The target is a ribosome hibernation-promoting factor (HPF/YfiA family) from Betaproteobacteria.

Target sequence: MMQLDIQTNGFSITEGIRHYTTQRMQFALDRNDGQIIHARVSLADINGPRGGIDKRCQINLALVGQNNIVIEDTEADLYVAIDRASGRCERTLVRRLERLRQHSHDSATIKLADEE

Starting nanobody, numbered sequentially along the chain: EVQLVESGGGLVQAGDSLRLSCTASGRPVEFLDVAWFRQAPGKEREFVSVIRSPRGTTDYADSVRGRFSISADSAKNTVYLQMNSLKPEDTAVYYCAVLRTYVDDLDEIEEEVRHWGQGTQVTVSS

Predicted starting complex, target first:
Amino acid sequence: MMQLDIQTNGFSITEGIRHYTTQRMQFALDRNDGQIIHARVSLADINGPRGGIDKRCQINLALVGQNNIVIEDTEADLYVAIDRASGRCERTLVRRLERLRQHSHDSATIKLADEE
Amino acid sequence: EVQLVESGGGLVQAGDSLRLSCTASGRPVEFLDVAWFRQAPGKEREFVSVIRSPRGTTDYADSVRGRFSISADSAKNTVYLQMNSLKPEDTAVYYCAVLRTYVDDLDEIEEEVRHWGQGTQVTVSS
């Protein structure tokens, strides 16, 4: 189980938002949990009363032996922001792990295990 | 990790109804976007219907709108596809799928599938 911290800015986190965010992050990242030290999700309402596209989800993944992955998505609907940010986070993580596997295969006799 | 098991397929006559089930394990279905696809022999797989979390909103391919209905039962962790007024053209393997992310463009929805079920055969005879 990945270590997950959820923070909000400009509103109080509800149990519904915490639970939804937890479920979506676990769904997105659980196949690659061994590479993640922790995940931080920051949720914000950027424009407040001005409205519009103003719900931001920022995800920071701290990785084993790697620079962090930082993803940010802003939408009119907070749940859509969470969904899209977590999906992009998964895609970015998978692409980075695949790149490392290619480099290790090309330049060293030691190969990474074949993973999802 | 999400796993999906389809059931309810079979052989039916044109005009009949059939209900497909997609039971999920590993994650509660109310936090997933679940879609049905189908693939007829010799054709490309095509989108049929989707139900999206958390609000349970639905969408359908034009070819099935008004005849098919998608729903979810959180207590059984199951998504249903009710298929009414079946036609021979509905003959296909039907696949349940979970989406990686929110997608509102139905032409792009297959690209965002994270997990596929194994499929269930529906055959509609004249």
């Amino acid at each position: 189980m990945m270590q997950l911290d959820i923070q909000t800015n400009g509103f109080s986190i509800t149990e519904g938002i915490r639970h939804y965010t937890t479920q979506r992050m676990q769904f997105a990242l659980d196949r690659n949990d061994g590479q993640i030290i922790h995940a931080r999700v920051s949720l914000a309402d950027i424009n407040g009363p001005r409205g519009g596209i103003d719900k931001r989800c920022q995800i920071n993944l701290a990785l084993v032996g790697q620079n962090n992955i930082v993803i940010e998505d802003t939408e009119a609907d907070l749940y859509v922001a969470i969904d899209r940010a977590s999906g992009r986070c998964e895609r970015t993580l998978v692409r980075r792990l695949e790149r490392l596997r290619q480099h290790s295969h090309d330049s060293a006799t030691i190969k990474l295990a074949d993973e999802e | 990790e999400v796993q999906l098991v389809e059931s309810g397929g079979g052989l039916v006559q044109a005009g009949d109804s059939l209900r497909l089930s997609c039971t999920a394990s590993g994650r509660p279905v109310e936090f997933l976007d679940v879609a049905w696809f189908r693939q007829a022999p010799g054709k490309e797989r095509e989108f049929v219907s989707v139900i999206r979390s958390p609000r349970g909103t639905t969408d359908y391919a034009d070819s099935v709108r008004g005849r098919f209905s998608i729903s979810a039962d959180s207590a059984k962790n199951t998504v249903y596809l009710q298929m009414n007024s079946l036609k021979p053209e509905d003959t296909a393997v039907y696949y349940c799928a979970v989406l990686r992310t929110y997608v509102d463009d139905l032409d792009e929805i297959e690209e965002e599938v994270r997990h596929w079920g194994q499929g269930t055969q529906v055959t509609v005879s004249s």

All structures and binding outcomes here are computed predictions, not measurements.

## Variant 1: Thr101

The binder receives isoleucine in place of Thr101, a CDR3 residue that hydrogen-bonds to the backbone of target Asp83. Relative to the starting design, this greatly weakens the predicted association. No reliable binding mode emerges, possibly because isoleucine lacks the hydroxyl for that bond.

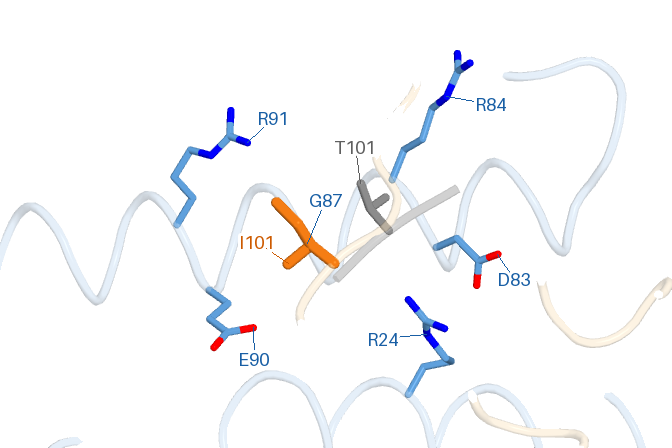
Isoleucine (orange) in place of Thr101 (gray), with target residues including Asp83 and Arg84 in blue. Each close-up shows one of several predicted models, with close polar atoms joined by dashes; a bond that most other predictions lack is treated as absent in the text.

## Variant 2: Arg114

Phenylalanine stands in place of CDR3 Arg114, which contacts target Phe27 and forms salt bridges with Asp30 and Glu90. Predicted binding deteriorates sharply. The complex becomes uncertain, plausibly because an aromatic ring cannot supply the charge pairing.

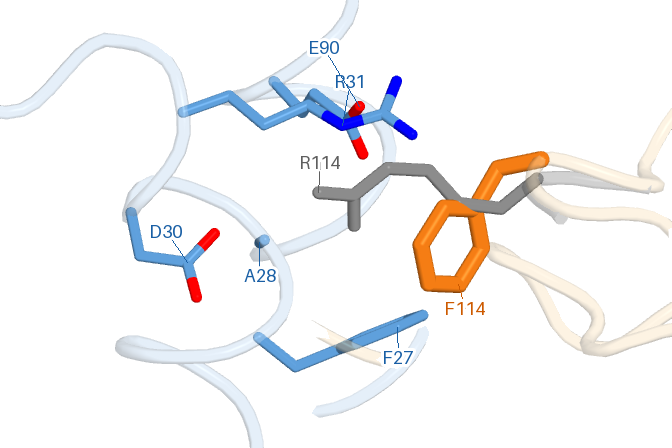
Phenylalanine in place of Arg114, overlaid on the earlier pose, with target Phe27, Asp30 and Glu90.

## Variant 3: Thr57

CDR2 takes glutamine in place of Thr57, which has no consistent target contact. The predicted binding outlook is neutral, and the starting sequence remains the working design. Glutamine makes no lasting contact either, which probably explains the indifference.

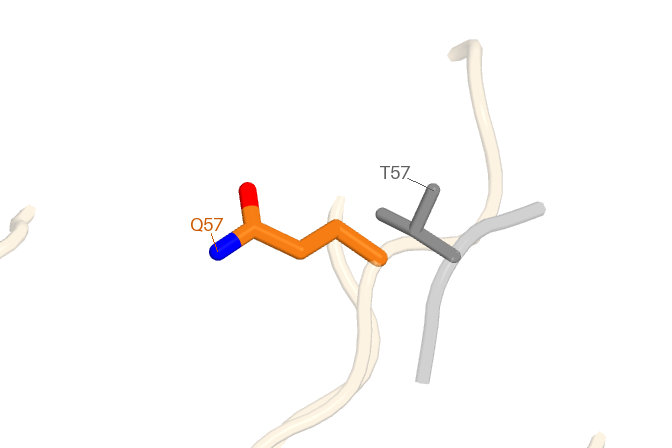
Glutamine in place of Thr57, with no target residue near enough to show.

## Variant 4: Phe31

This variant has isoleucine in place of Phe31, a CDR1 residue resting against target His19, Tyr20 and Gln23. It is expected to far surpass the working design in binding, and is carried forward.

Ile31 trades the His19 contact for packing and a backbone hydrogen bond with target Arg24. Binder Pro28 now meets target Gln23, although binder Ser53 loses a hydrogen bond to Tyr20 and binder Arg100 leaves target Gly87. The smaller, branched side chain may seat CDR1 more snugly on the helix.

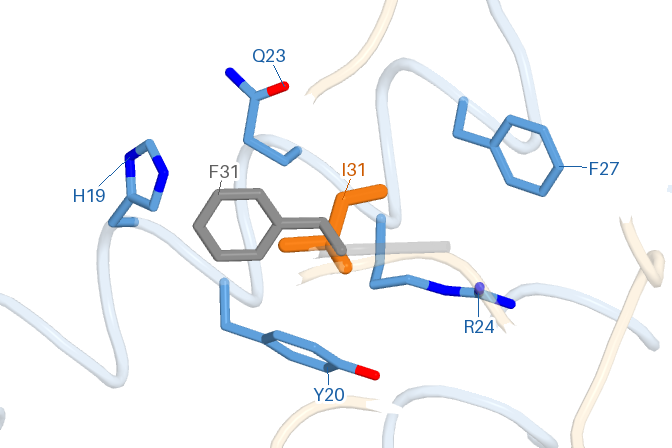
Isoleucine in place of Phe31, with target His19, Tyr20, Gln23 and Arg24.

## Variant 5: Pro28

Lysine goes in place of CDR1 Pro28, which lies against target Gln23. Set against the working design, the variant is a weaker predicted binder. Lys28 finds no stable partner, binder Arg27 loses its hydrogen bond to target Gln26, and Ile31 stops packing against target Arg24. Proline's rigidity may hold these loop neighbours in position.

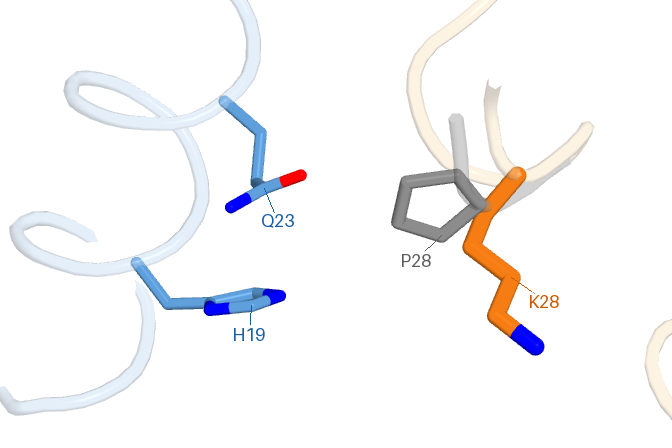
Lysine in place of Pro28, with target His19 and Gln23.

## Variant 6: Ile31

The binder has threonine in place of Ile31, which contacts target Tyr20, Gln23 and Arg24. The modelled association weakens greatly. No dependable pose results, suggesting that similar branching is insufficient in a smaller, more polar side chain.

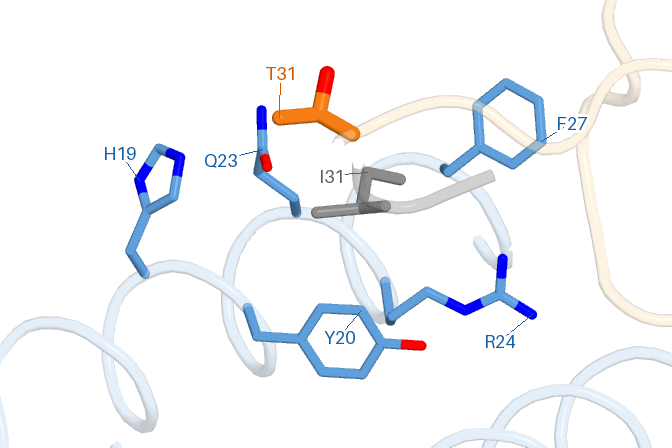
Threonine in place of Ile31, with target Tyr20, Gln23 and Arg24.

## Variant 7: Arg100

CDR3 carries lysine in place of Arg100, which forms a salt bridge with target Glu90 and a backbone hydrogen bond with Arg24. Computed binding deteriorates severely. The binder's placement is unresolved despite the conserved charge, so arginine's reach or its guanidinium group may matter.

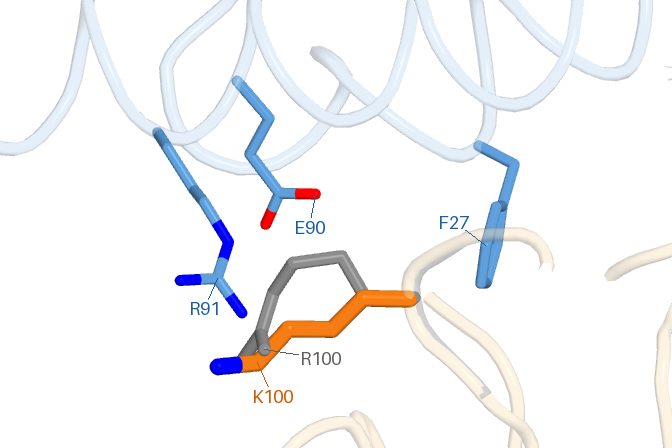
Lysine in place of Arg100, overlaid on the earlier pose, with target Glu90 and Arg91.

## Variant 8: Ile31

Tyrosine goes in place of binder Ile31, which sits against target Tyr20, Gln23 and Arg24. The predicted binding outlook is negative. Tyr31 packs against and hydrogen-bonds to target His19, and binder Ser53 regains its bond to Tyr20. However, the packing with Arg24 disappears, as does that of binder Pro28 with Gln23. The ring seems to restore much of the original phenylalanine arrangement.

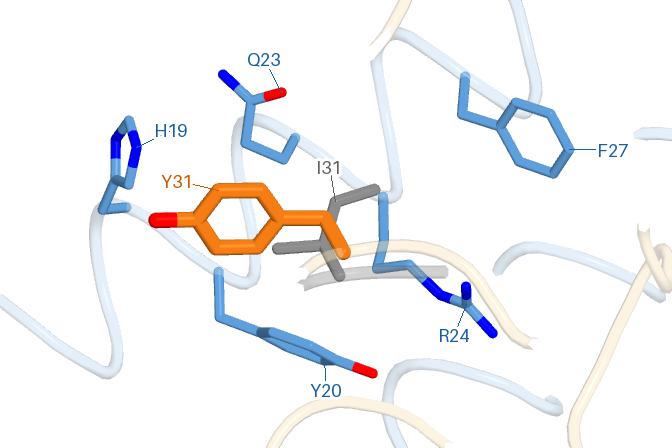
Tyrosine in place of Ile31, with target His19, Tyr20, Gln23 and Arg24.

## Variant 9: Leu32

CDR1 receives arginine in place of Leu32, which leans on target Phe27. The variant is expected to fall far short of the working design in binding. It yields no trustworthy complex, probably because a charge is costly to bury at this hydrophobic contact.

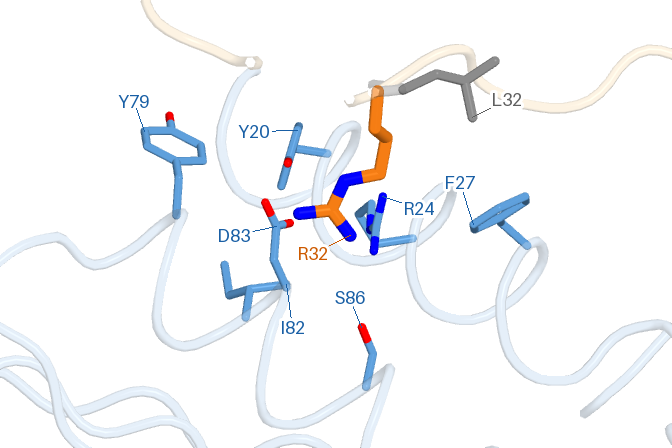
Arginine in place of Leu32, overlaid on the earlier pose, with target Tyr20, Arg24 and Phe27.

## Variant 10: Arg100

Glutamine stands in place of binder Arg100, the salt-bridge partner of target Glu90. This variant is a much weaker predicted binder than the working design. Its docking is uncertain, consistent with a shorter, neutral amide being unable to replace the ion pair.

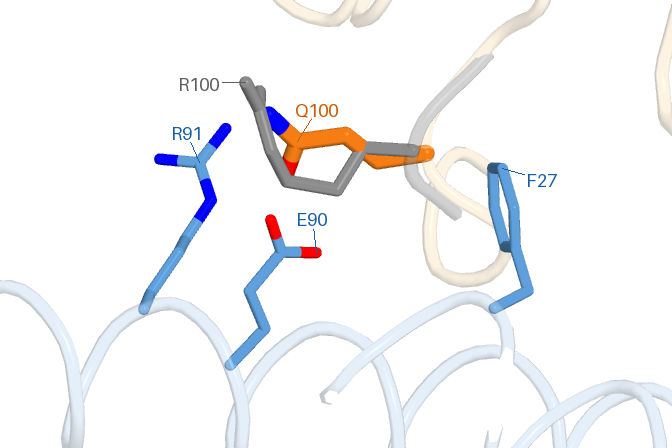
Glutamine in place of Arg100, overlaid on the earlier pose, with target Glu90 and Arg91.

## Variant 11: Arg100

The binder takes isoleucine in place of Arg100, which pairs with target Glu90 but lies near the like-charged Arg91. The substitution greatly weakens the predicted association. Ile100 keeps the backbone hydrogen bond to target Arg24 and touches Gly87, but loses Glu90. Relief from repulsion apparently cannot make up for arginine's particular fit with that glutamate.

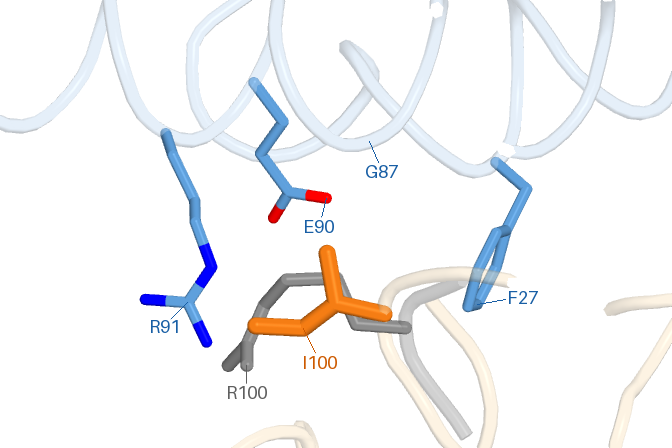
Isoleucine in place of Arg100, with target Gly87, Glu90 and Arg91.

## Variant 12: Arg114

Lysine goes in place of binder Arg114, which engages target Phe27, Asp30 and Glu90 while sitting close to target Arg31. Predicted binding improves, and this becomes the working design.

Lys114 retains the packing with Phe27, the hydrogen bond to its backbone and the Glu90 salt bridge. It sheds both the Asp30 bridge and the close approach to Arg31, while binder Arg27 gains a hydrogen bond to target Gln23. A more compact cation may preserve the useful contacts with less repulsion.

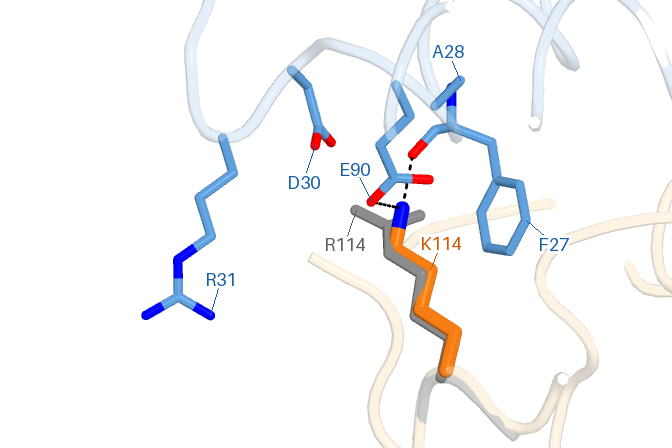
Lysine in place of Arg114, with target Phe27, Asp30, Arg31 and Glu90.

## Variant 13: Ile31

CDR1 has leucine in place of Ile31, its contact with target Tyr20, Gln23 and Arg24. The predicted binding outlook is strongly negative. Leu31 keeps the backbone hydrogen bond to Arg24 but not the packing, and binder Pro28 leaves Gln23. Binder Ser53 and Thr101 gain hydrogen bonds to target Tyr20 and the Arg84 backbone, respectively. Since the two residues are isomers, shape probably matters, although the contacts do not fully explain so large a drop.

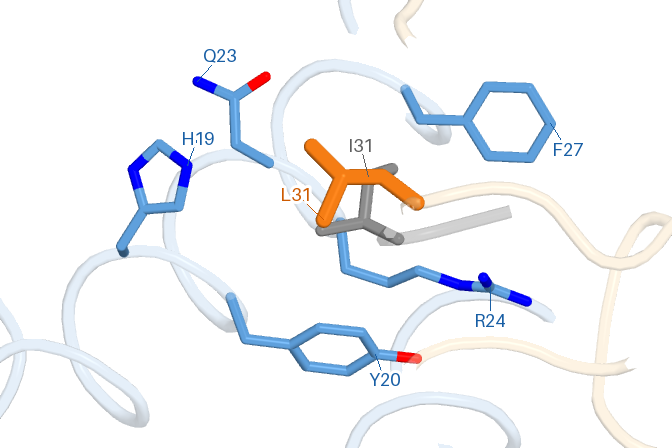
Leucine in place of Ile31, with target Tyr20, Gln23 and Arg24.

## Variant 14: Leu99

CDR3 receives lysine in place of Leu99, which only grazes target Phe27. The variant is expected to bind far less well than the working design. No convincing pose is found. So marginal a contact does not explain the loss; leucine may instead support the loop's own structure.

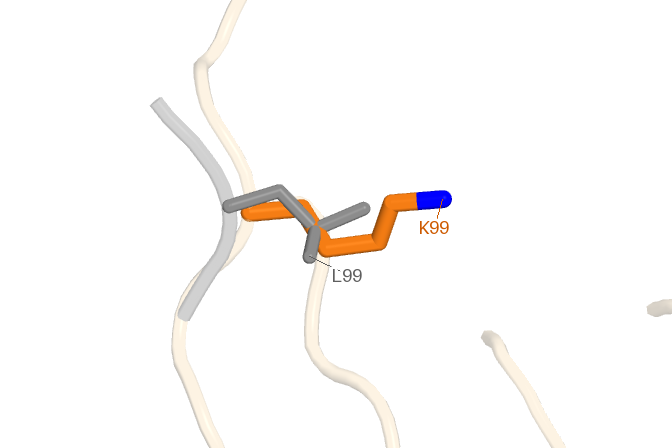
Lysine in place of Leu99, overlaid on the earlier pose, with no target residue near enough to show.

## Variant 15: Asp33

Histidine stands in place of CDR1 Asp33, whose negative charge lies near that of target Asp83. The variant is a stronger predicted binder and becomes the working design. His33 packs against Asp83 and hydrogen-bonds to it, likely turning a repulsion into an attraction.

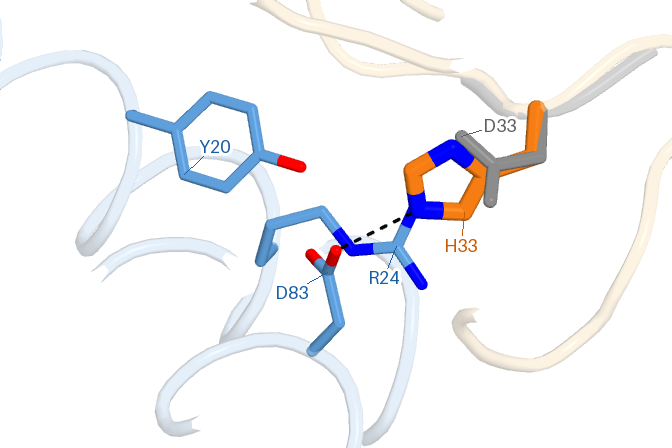
Histidine in place of Asp33, with target Tyr20, Arg24 and Asp83.

## Variant 16: Ile31

The binder carries arginine in place of Ile31, which rests on target Tyr20, Gln23 and Arg24. Relative to the working design, the computed association is greatly weakened. The binder cannot be placed reliably, perhaps because a long cation fits poorly beside the positive Arg24.

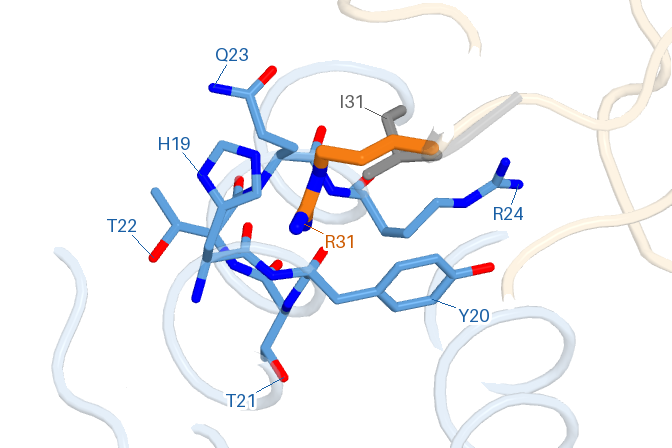
Arginine in place of Ile31, overlaid on the earlier pose, with target Tyr20, Gln23 and Arg24.

## Variant 17: Ile31

Leucine in place of binder Ile31, facing target Tyr20, Gln23 and Arg24, is now tried with His33 present. Predicted binding deteriorates sharply. The contact changes of variant 13 recur, and binder Tyr102 also loses its packing with target Arg84. The preference for isoleucine's shape thus appears to hold with either residue at binder position 33.

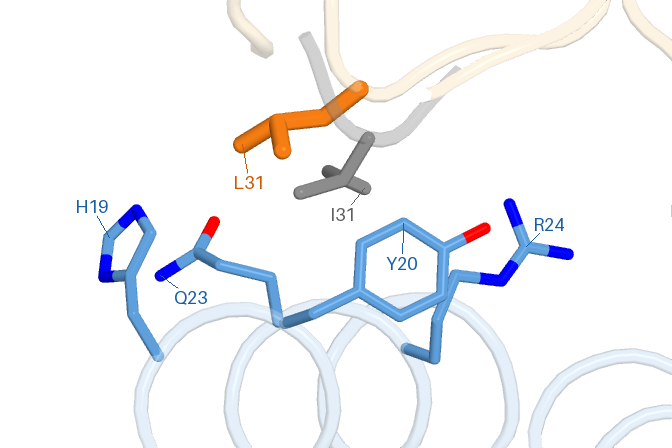
Leucine in place of Ile31, with target His19, Tyr20, Gln23 and Arg24.

## Final design

The best design is variant 15, which combines Ile31, His33 and Lys114. It has a confidently modelled interface and is predicted to bind far better than the starting nanobody.

Final sequence: EVQLVESGGGLVQAGDSLRLSCTASGRPVEILHVAWFRQAPGKEREFVSVIRSPRGTTDYADSVRGRFSISADSAKNTVYLQMNSLKPEDTAVYYCAVLRTYVDDLDEIEEEVKHWGQGTQVTVSS

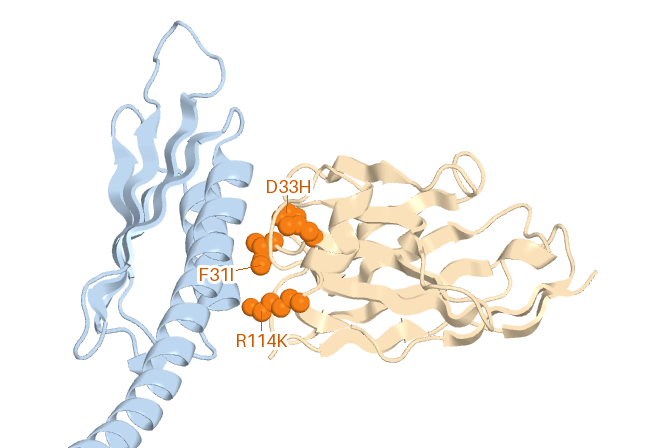
The final complex, with the target pale blue, the binder pale orange and the substituted side chains as orange spheres.

## What the predictions favor

In CDR1, the predictions favor isoleucine at position 31 against target Tyr20, Gln23 and Arg24, supported by binder Pro28. Position 32 suits a hydrophobic leucine against target Phe27, and position 33 a hydrogen-bonding partner for target Asp83, such as histidine.

In CDR3, they favor threonine at 101 for the target Asp83 backbone, and two distinct cations around target Glu90: arginine at 100 and lysine at 114. The final model also pairs binder Arg27, Arg55, Asp104 and Glu112 with target Asp30, Asp77, Arg84 and Arg91, respectively, while binder Val2, Pro54, Val98 and Tyr102 add packing. None of those eight positions is varied, so their importance is untested.

The predictions argue against introducing positive charge at binder positions 28, 31, 32 or 99, leaving an acid beside target Asp83, or replacing the polar contacts at 100, 101 and 114 with hydrophobic side chains. Even conservative exchanges, namely leucine at 31 and lysine at 100, are strongly disfavored.